The target, a winged helix DNA-binding protein from Methanobrevibacter: MKDSEKIIIEFIKLSKNREKIFKALDGETLKPTDISKKTNIHSNNVSRILSQLREKGLVRLLNPETKRGRLYELTDYGKEILNLMKSQD

The starting design, an 88-residue minibinder: SRALARQVRRDFQQAIDEQPNAPARRTLRKARRLALRIIAIKGGGGELTQADLDEIDAMTDELEVALKGASPAFILRVYRIMLRAIQN

In silico complex, binder last:
Amino acid sequence: MKDSEKIIIEFIKLSKNREKIFKALDGETLKPTDISKKTNIHSNNVSRILSQLREKGLVRLLNPETKRGRLYELTDYGKEILNLMKSQD
Amino acid sequence: SRALARQVRRDFQQAIDEQPNAPARRTLRKARRLALRIIAIKGGGGELTQADLDEIDAMTDELEVALKGASPAFILRVYRIMLRAIQN
Repeated sequence: MKDSEKIIIEFIKLSKNREKIFKALDGETLKPTDISKKTNIHSNNVSRILSQLREKGLVRLLNPETKRGRLYELTDYGKEILNLMKSQD
Repeated sequence: SRALARQVRRDFQQAIDEQPNAPARRTLRKARRLALRIIAIKGGGGELTQADLDEIDAMTDELEVALKGASPAFILRVYRIMLRAIQN
């Protein structure tokens, strides 16, 4: 496993909220409100964490021009990281 | 436990001593304080509240900024000290 992948995985694991949000997107395309309901994490924290994950290239925003009903999903890199995390079980 | 708290304190001090950047050292001291408080909460049989989890999130943001440009090995070492405290 590359050092960059180890750092990203540790970064995700350091925050229980971040880990929950990241895992909630496994095979899903979700709005922030859907994520908030699914994880029981307040919407402000969901939005902040989605921005962090997007900056890391782990998630993408499908409709950036839209102000409401924004849809998020894992990138290919995000799926790779999630699979690596699962193999560490 | 007392042994974990001593280990975490020592490991953070070693990381602080290796860091030449004063703002980064201040952030590492803040992280040490948080880690030791978490250990004390869990050592007393308590659970981390949502406020505690939010504080950990904020600390990871601060660490990312403060450790920008540090070696991957150093960053991983700091994150692993924090994880030992959080997961105990």

The site is mostly helical. Binder helix 4 lies against the target's hydrophobic Ile7, Phe11 and Leu14, while helix 3 meets polar target residues, including Asn17, Arg48 and Lys56. All structures and binding outcomes here come from computation, not experiment.

Each step edits the reference, the best design so far. Residues belong to the binder unless marked as the target's.

## Step 1

Q: Tyr79 rests on target Glu10, Phe11 and Leu14, and Arg80 grazes target Lys6 and Glu10. What does p.Tyr79Ile/p.Arg80His do?

A: The variant underperforms in silico and cannot be placed reliably. Isoleucine may cover less surface than the ring, though either edit could be responsible.

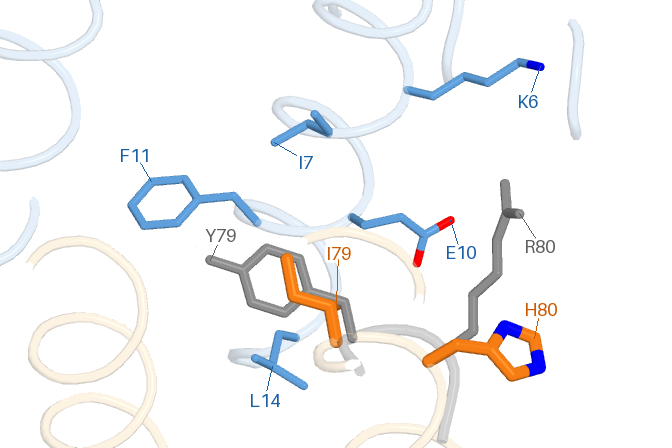
Close-up of p.Tyr79Ile/p.Arg80His, with old side chains gray, new ones orange, and target residues, including Glu10, Phe11 and Leu14, blue. These views use one predicted model apiece and draw its polar contacts as dashes; the description keeps to bonds found in a majority of the models.

## Step 2

Q: Leu83 lies against target Lys13 and Leu14, while Gln87 has no lasting contact. How does p.Leu83Gly/p.Gln87Ser fare?

A: Predicted binding is about unchanged, so the reference stays. Neither new residue holds a contact, but Glu64 reaches target Phe11, and Leu76 replaces Pro72 against target Asp3, perhaps compensating.

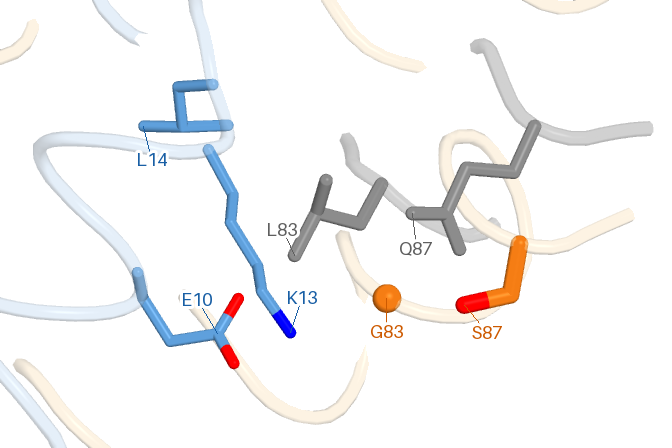
p.Leu83Gly/p.Gln87Ser beside target Glu10, Lys13 and Leu14.

## Step 3

Q: Glu64 forms a salt bridge with target Lys56, and Tyr79 covers target Glu10, Phe11 and Leu14. What about p.Glu64Val/p.Tyr79Phe?

A: It is predicted to bind more weakly, with no dependable placement. The ring survives, so the missing charge or hydroxyl may matter.

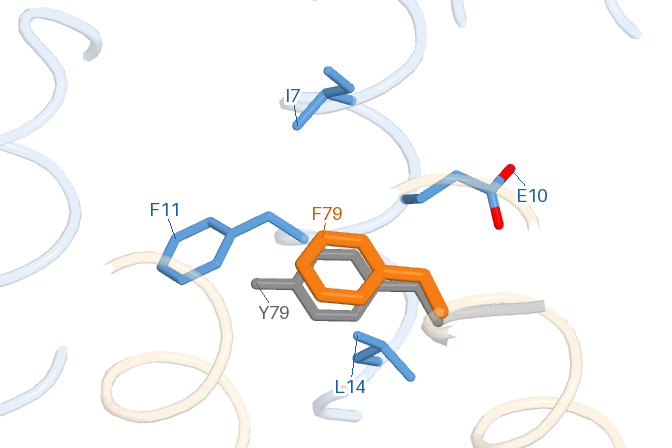
p.Tyr79Phe with target Ile7, Glu10, Phe11 and Leu14.

## Step 4

Q: Asp54 hydrogen-bonds to target Asn17 and Asn45, and Leu76 touches target Lys6 and Ile7. What follows from p.Asp54Lys/p.Leu76Lys?

A: Weaker binding is predicted, and the new contacts are uncertain. Added lysines plausibly suit this already basic site poorly.

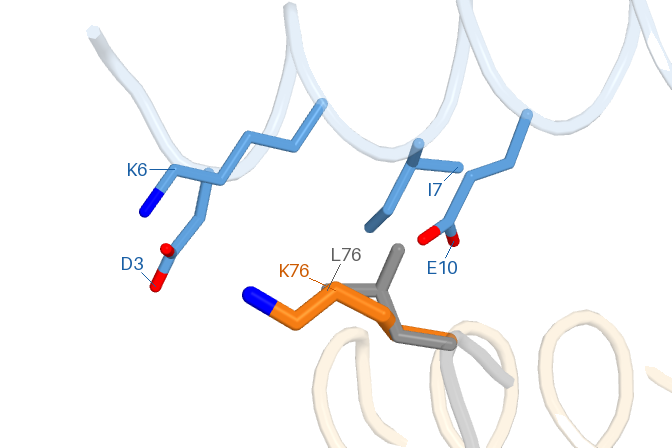
p.Leu76Lys near target Asp3, Lys6 and Ile7.

## Step 5

Q: Thr60 touches target Leu14 and hydrogen-bonds to target Arg18, while Gln87 has no regular partner. What does p.Thr60Leu/p.Gln87Arg bring?

A: This design is predicted to bind far more tightly and becomes the reference. Leu60 nestles against target Leu14 and Ser15, while Arg87 sits near the like-charged target Lys13. Extra hydrophobic packing probably outweighs the lost hydrogen bond, but neither edit is tested alone.

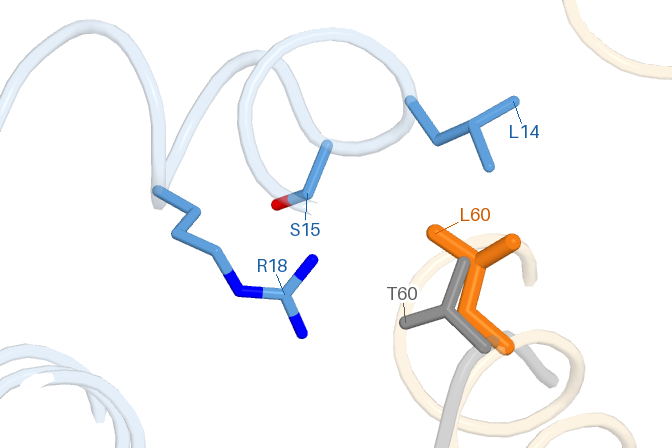
p.Thr60Leu among target Leu14, Ser15 and Arg18.

## Step 6

Q: Glu64 pairs with target Lys56, and Leu76 now spans target Asp3, Lys6 and Ile7. How does p.Glu64Asp/p.Leu76Val compare?

A: It greatly underperforms in silico, leaving its position unresolved. Both side chains keep their character but shorten, so reach may matter.

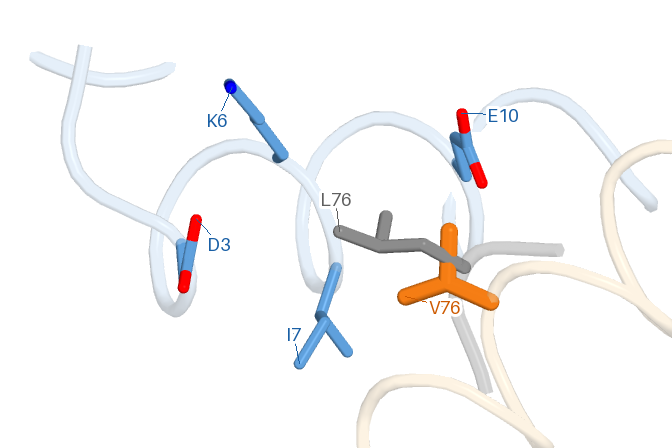
p.Leu76Val facing target Asp3, Lys6 and Ile7.

## Step 7

Q: Glu64 bridges to target Lys56, and Arg87 neighbors target Lys13. What happens with p.Glu64Asp/p.Arg87Gln?

A: Predicted binding is much weaker, and no trustworthy arrangement emerges. Asp64 is shared with step 6, which casts suspicion on it, although Arg87 may also be useful.

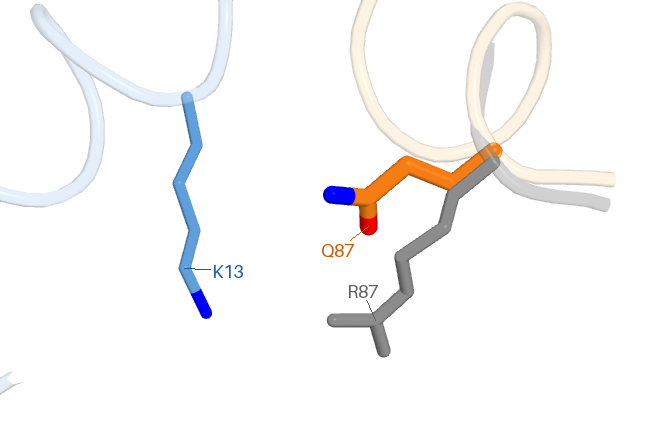
p.Arg87Gln beside target Lys13.

## Step 8

Q: In the reference, Gln50 brushes target Asn17, and Asp54 brushes target Asn17 and Asn45. What comes of p.Gln50Thr/p.Asp54His?

A: The variant is predicted to bind far more weakly and has no settled pose. Such light contacts do not readily explain so large a loss.

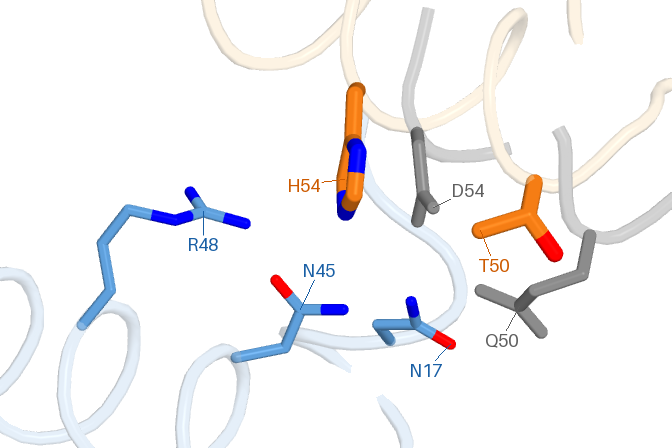
p.Gln50Thr/p.Asp54His with target Asn17, Asn45 and Arg48.

## Step 9

Q: Gln50 skims target Asn17, and Leu60 rests on target Leu14 and Ser15. How does p.Gln50Glu/p.Leu60Val do?

A: It underperforms in silico. Glu50 still skims target Asn17, and Val60 meets target Phe11 and Leu14. Leu53, Asp57 and Asp61 lose their respective links to target Lys16, Asn17 and Arg48, suggesting that helix 3 sits differently, perhaps because valine is shorter.

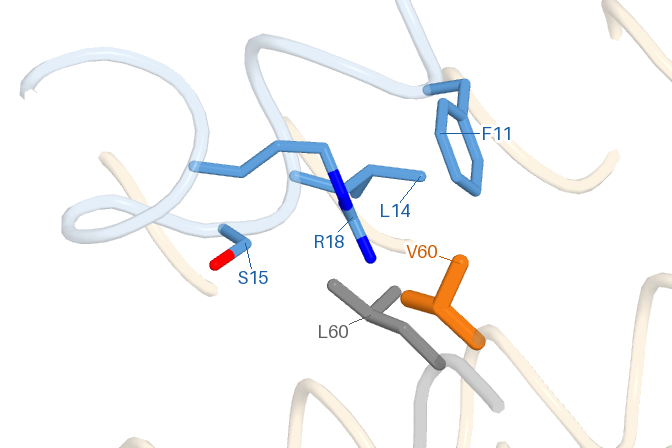
p.Leu60Val near target Phe11, Leu14 and Ser15.

## Step 10

Q: Leu76 covers target Asp3, Lys6 and Ile7, and Tyr79 covers target Glu10, Phe11 and Leu14. What about p.Leu76Asp/p.Tyr79Val?

A: Much weaker binding is predicted, without a reliable pose. A carboxylate near target Asp3 and the loss of the ring could both undermine helix 4's packing.

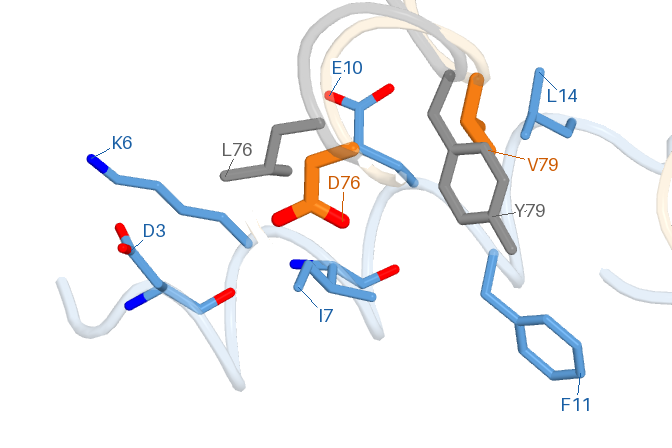
p.Leu76Asp/p.Tyr79Val laid onto the reference's pose, with target Asp3, Ile7, Phe11 and Leu14.

## Step 11

Q: Asp54 lightly meets target Asn17 and Asn45, while Arg80 now forms a salt bridge with target Glu10. What does p.Asp54Gln/p.Arg80Asp do?

A: In silico, it underperforms by a wide margin. Gln54 holds no contact, and Asp80 puts a negative charge beside target Glu10, likely turning attraction into repulsion. Leu53 also leaves target Lys16, and Asp57 loses its hydrogen bond to target Asn17.

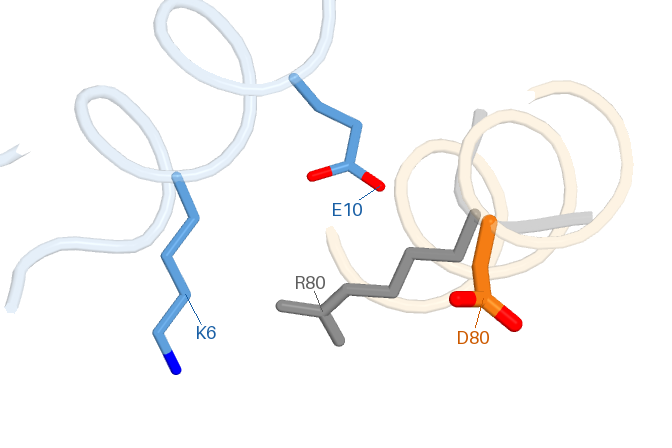
p.Arg80Asp with target Lys6 and Glu10.

## Step 12

Q: Tyr79 lies on target Glu10, Phe11 and Leu14, and Leu83 on target Lys13 and Leu14. How does p.Tyr79Asp/p.Leu83Phe fare?

A: It is predicted to bind much more weakly, and its contacts cannot be assigned. Burying aspartate against a hydrophobic patch is probably costly, and Phe83 might add crowding.

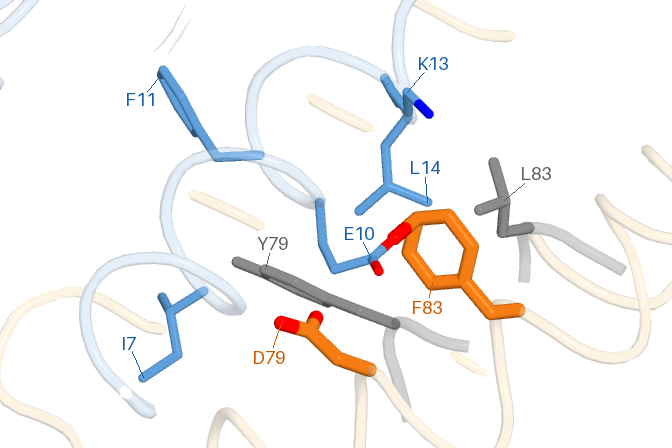
p.Tyr79Asp/p.Leu83Phe facing target Phe11, Lys13 and Leu14.

## Step 13

Q: Gln50 just reaches target Asn17, and Glu64 pairs with target Lys56. What results from p.Gln50Val/p.Glu64Asp?

A: The design heavily underperforms in silico, with no clear placement. Every Asp64 variant has fallen far behind, suggesting that glutamate's length matters, though each carries another edit.

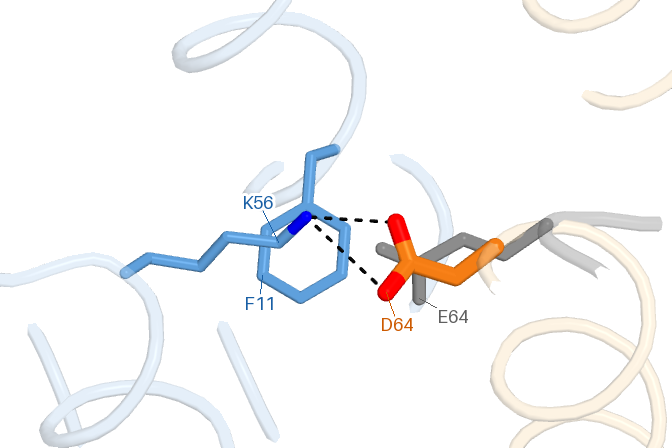
p.Glu64Asp with target Phe11 and Lys56.

## Step 14

Q: Gln7, in helix 1, has no persistent target contact, and Leu53, in helix 3, leans on target Lys16. What does p.Gln7Arg/p.Leu53Ala bring?

A: It outperforms the reference in silico and replaces it. Arg7 has no steady partner either, and Ala53 only grazes target Asn17. Asp54 gains a hydrogen bond to target Asn45, Glu64 meets target Phe11, and Asp57 settles against target Asn17 while losing its salt bridge to target Arg48. The small alanine may let helix 3 seat better, though Arg7 could contribute indirectly.

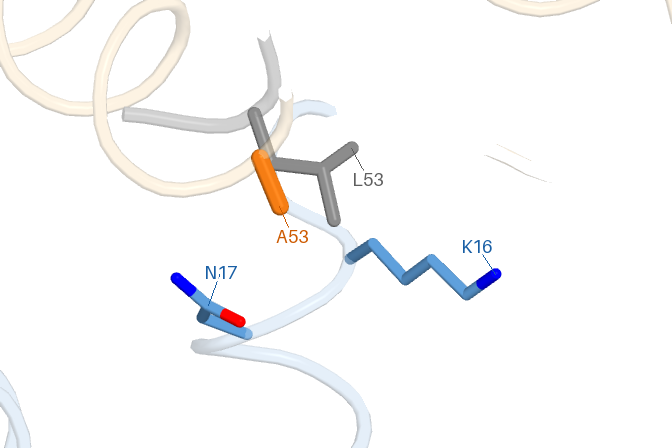
p.Leu53Ala beside target Lys16 and Asn17.

## Step 15

Q: Asp52, in helix 3, lacks a regular target partner, and Met82, in helix 4, brushes target Leu14. How does p.Asp52Glu/p.Met82Phe compare?

A: Predicted binding is far weaker. Glu52 remains unengaged, while Phe82 presses on target Leu14. Asp57 regains target Arg48, but Glu64, Leu76 and Tyr79 lose target Phe11, Asp3 and Ile7, respectively. The bulky ring may wedge the interface apart.

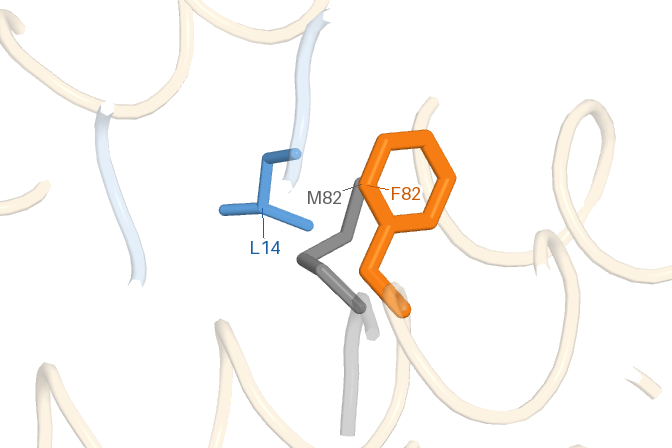
p.Met82Phe next to target Leu14.

## Step 16

Q: Asp61 makes a salt bridge with target Arg48 and a hydrogen bond to target Gln52, while Met82 skims target Leu14. What about p.Asp61Trp/p.Met82Phe?

A: It underperforms markedly in silico and cannot be positioned with confidence. Tryptophan cannot keep the salt bridge, but Phe82, shared with step 15, may also be responsible.

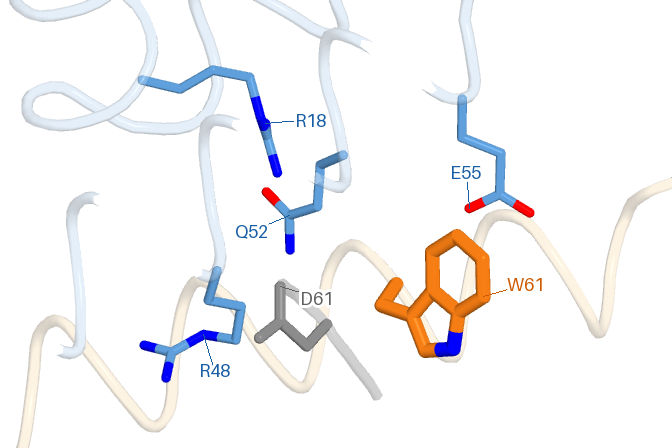
p.Asp61Trp among target Arg18, Arg48 and Gln52.

## Step 17

Q: Leu76 touches target Asp3, Lys6 and Ile7, and Tyr79 spans target Ile7, Glu10, Phe11 and Leu14. What happens with p.Leu76Arg/p.Tyr79Leu?

A: The variant is predicted to bind far more weakly, and its pose is uncertain. A charge at 76 and a smaller side chain at 79 probably cover the hydrophobic patch poorly.

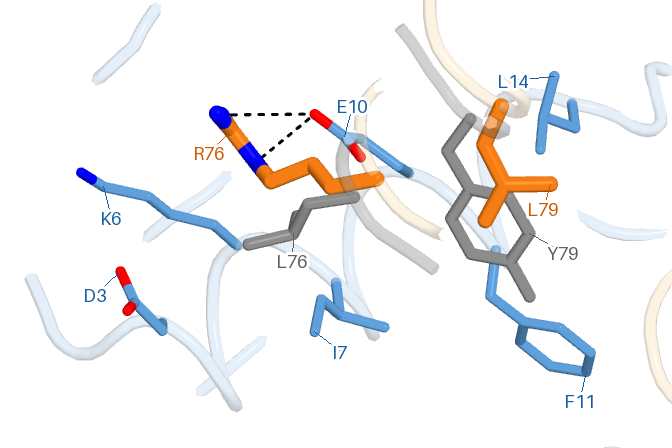
p.Leu76Arg/p.Tyr79Leu with target Lys6, Ile7, Phe11 and Leu14.

## What the predictions favor

The best design carries p.Gln7Arg/p.Leu53Ala/p.Thr60Leu/p.Gln87Arg and is predicted to bind far more tightly than the start: SRALARRVRRDFQQAIDEQPNAPARRTLRKARRLALRIIAIKGGGGELTQADADEIDAMLDELEVALKGASPAFILRVYRIMLRAIRN

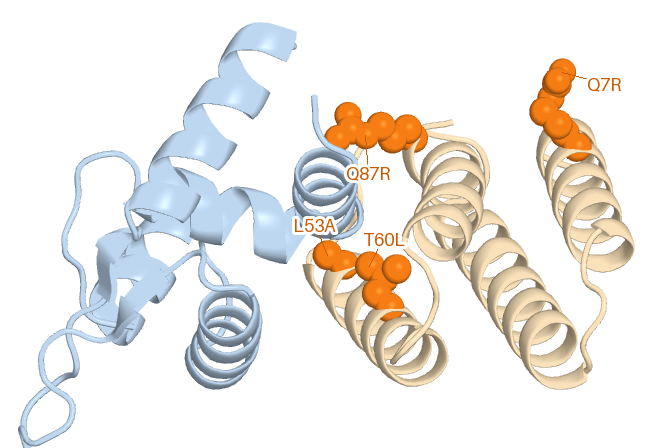
The final complex, with the target pale blue, the binder pale orange and side chains that differ from the start as orange spheres.

In this confidently modelled interface, helix 4 covers the target's Ile7, Phe11 and Leu14 with Ile75, Leu76, Tyr79, Leu83 and Ile86. The predictions favor leucine at 76 and tyrosine at 79, while Leu83 appears more dispensable. Alongside, Arg80 and Arg87 pair with target Glu10 and Glu19, despite nearby target lysines.

On helix 3, they favor leucine at 60, a small residue at 53 and full-length glutamate at 64, which ends up against target Phe11. Polar Gln50, Asp54 and Asp57 hydrogen-bond to target Asn17, Asp61 engages target Arg48 and Gln52, and Glu47, in a loop, pairs with target Lys16.

Because the edits come in pairs, these individual preferences are inferences. The predictions argue against charge at 76 or 79, an acid at 80, shortening 64, replacing Asp54 and placing a bulky ring at 82.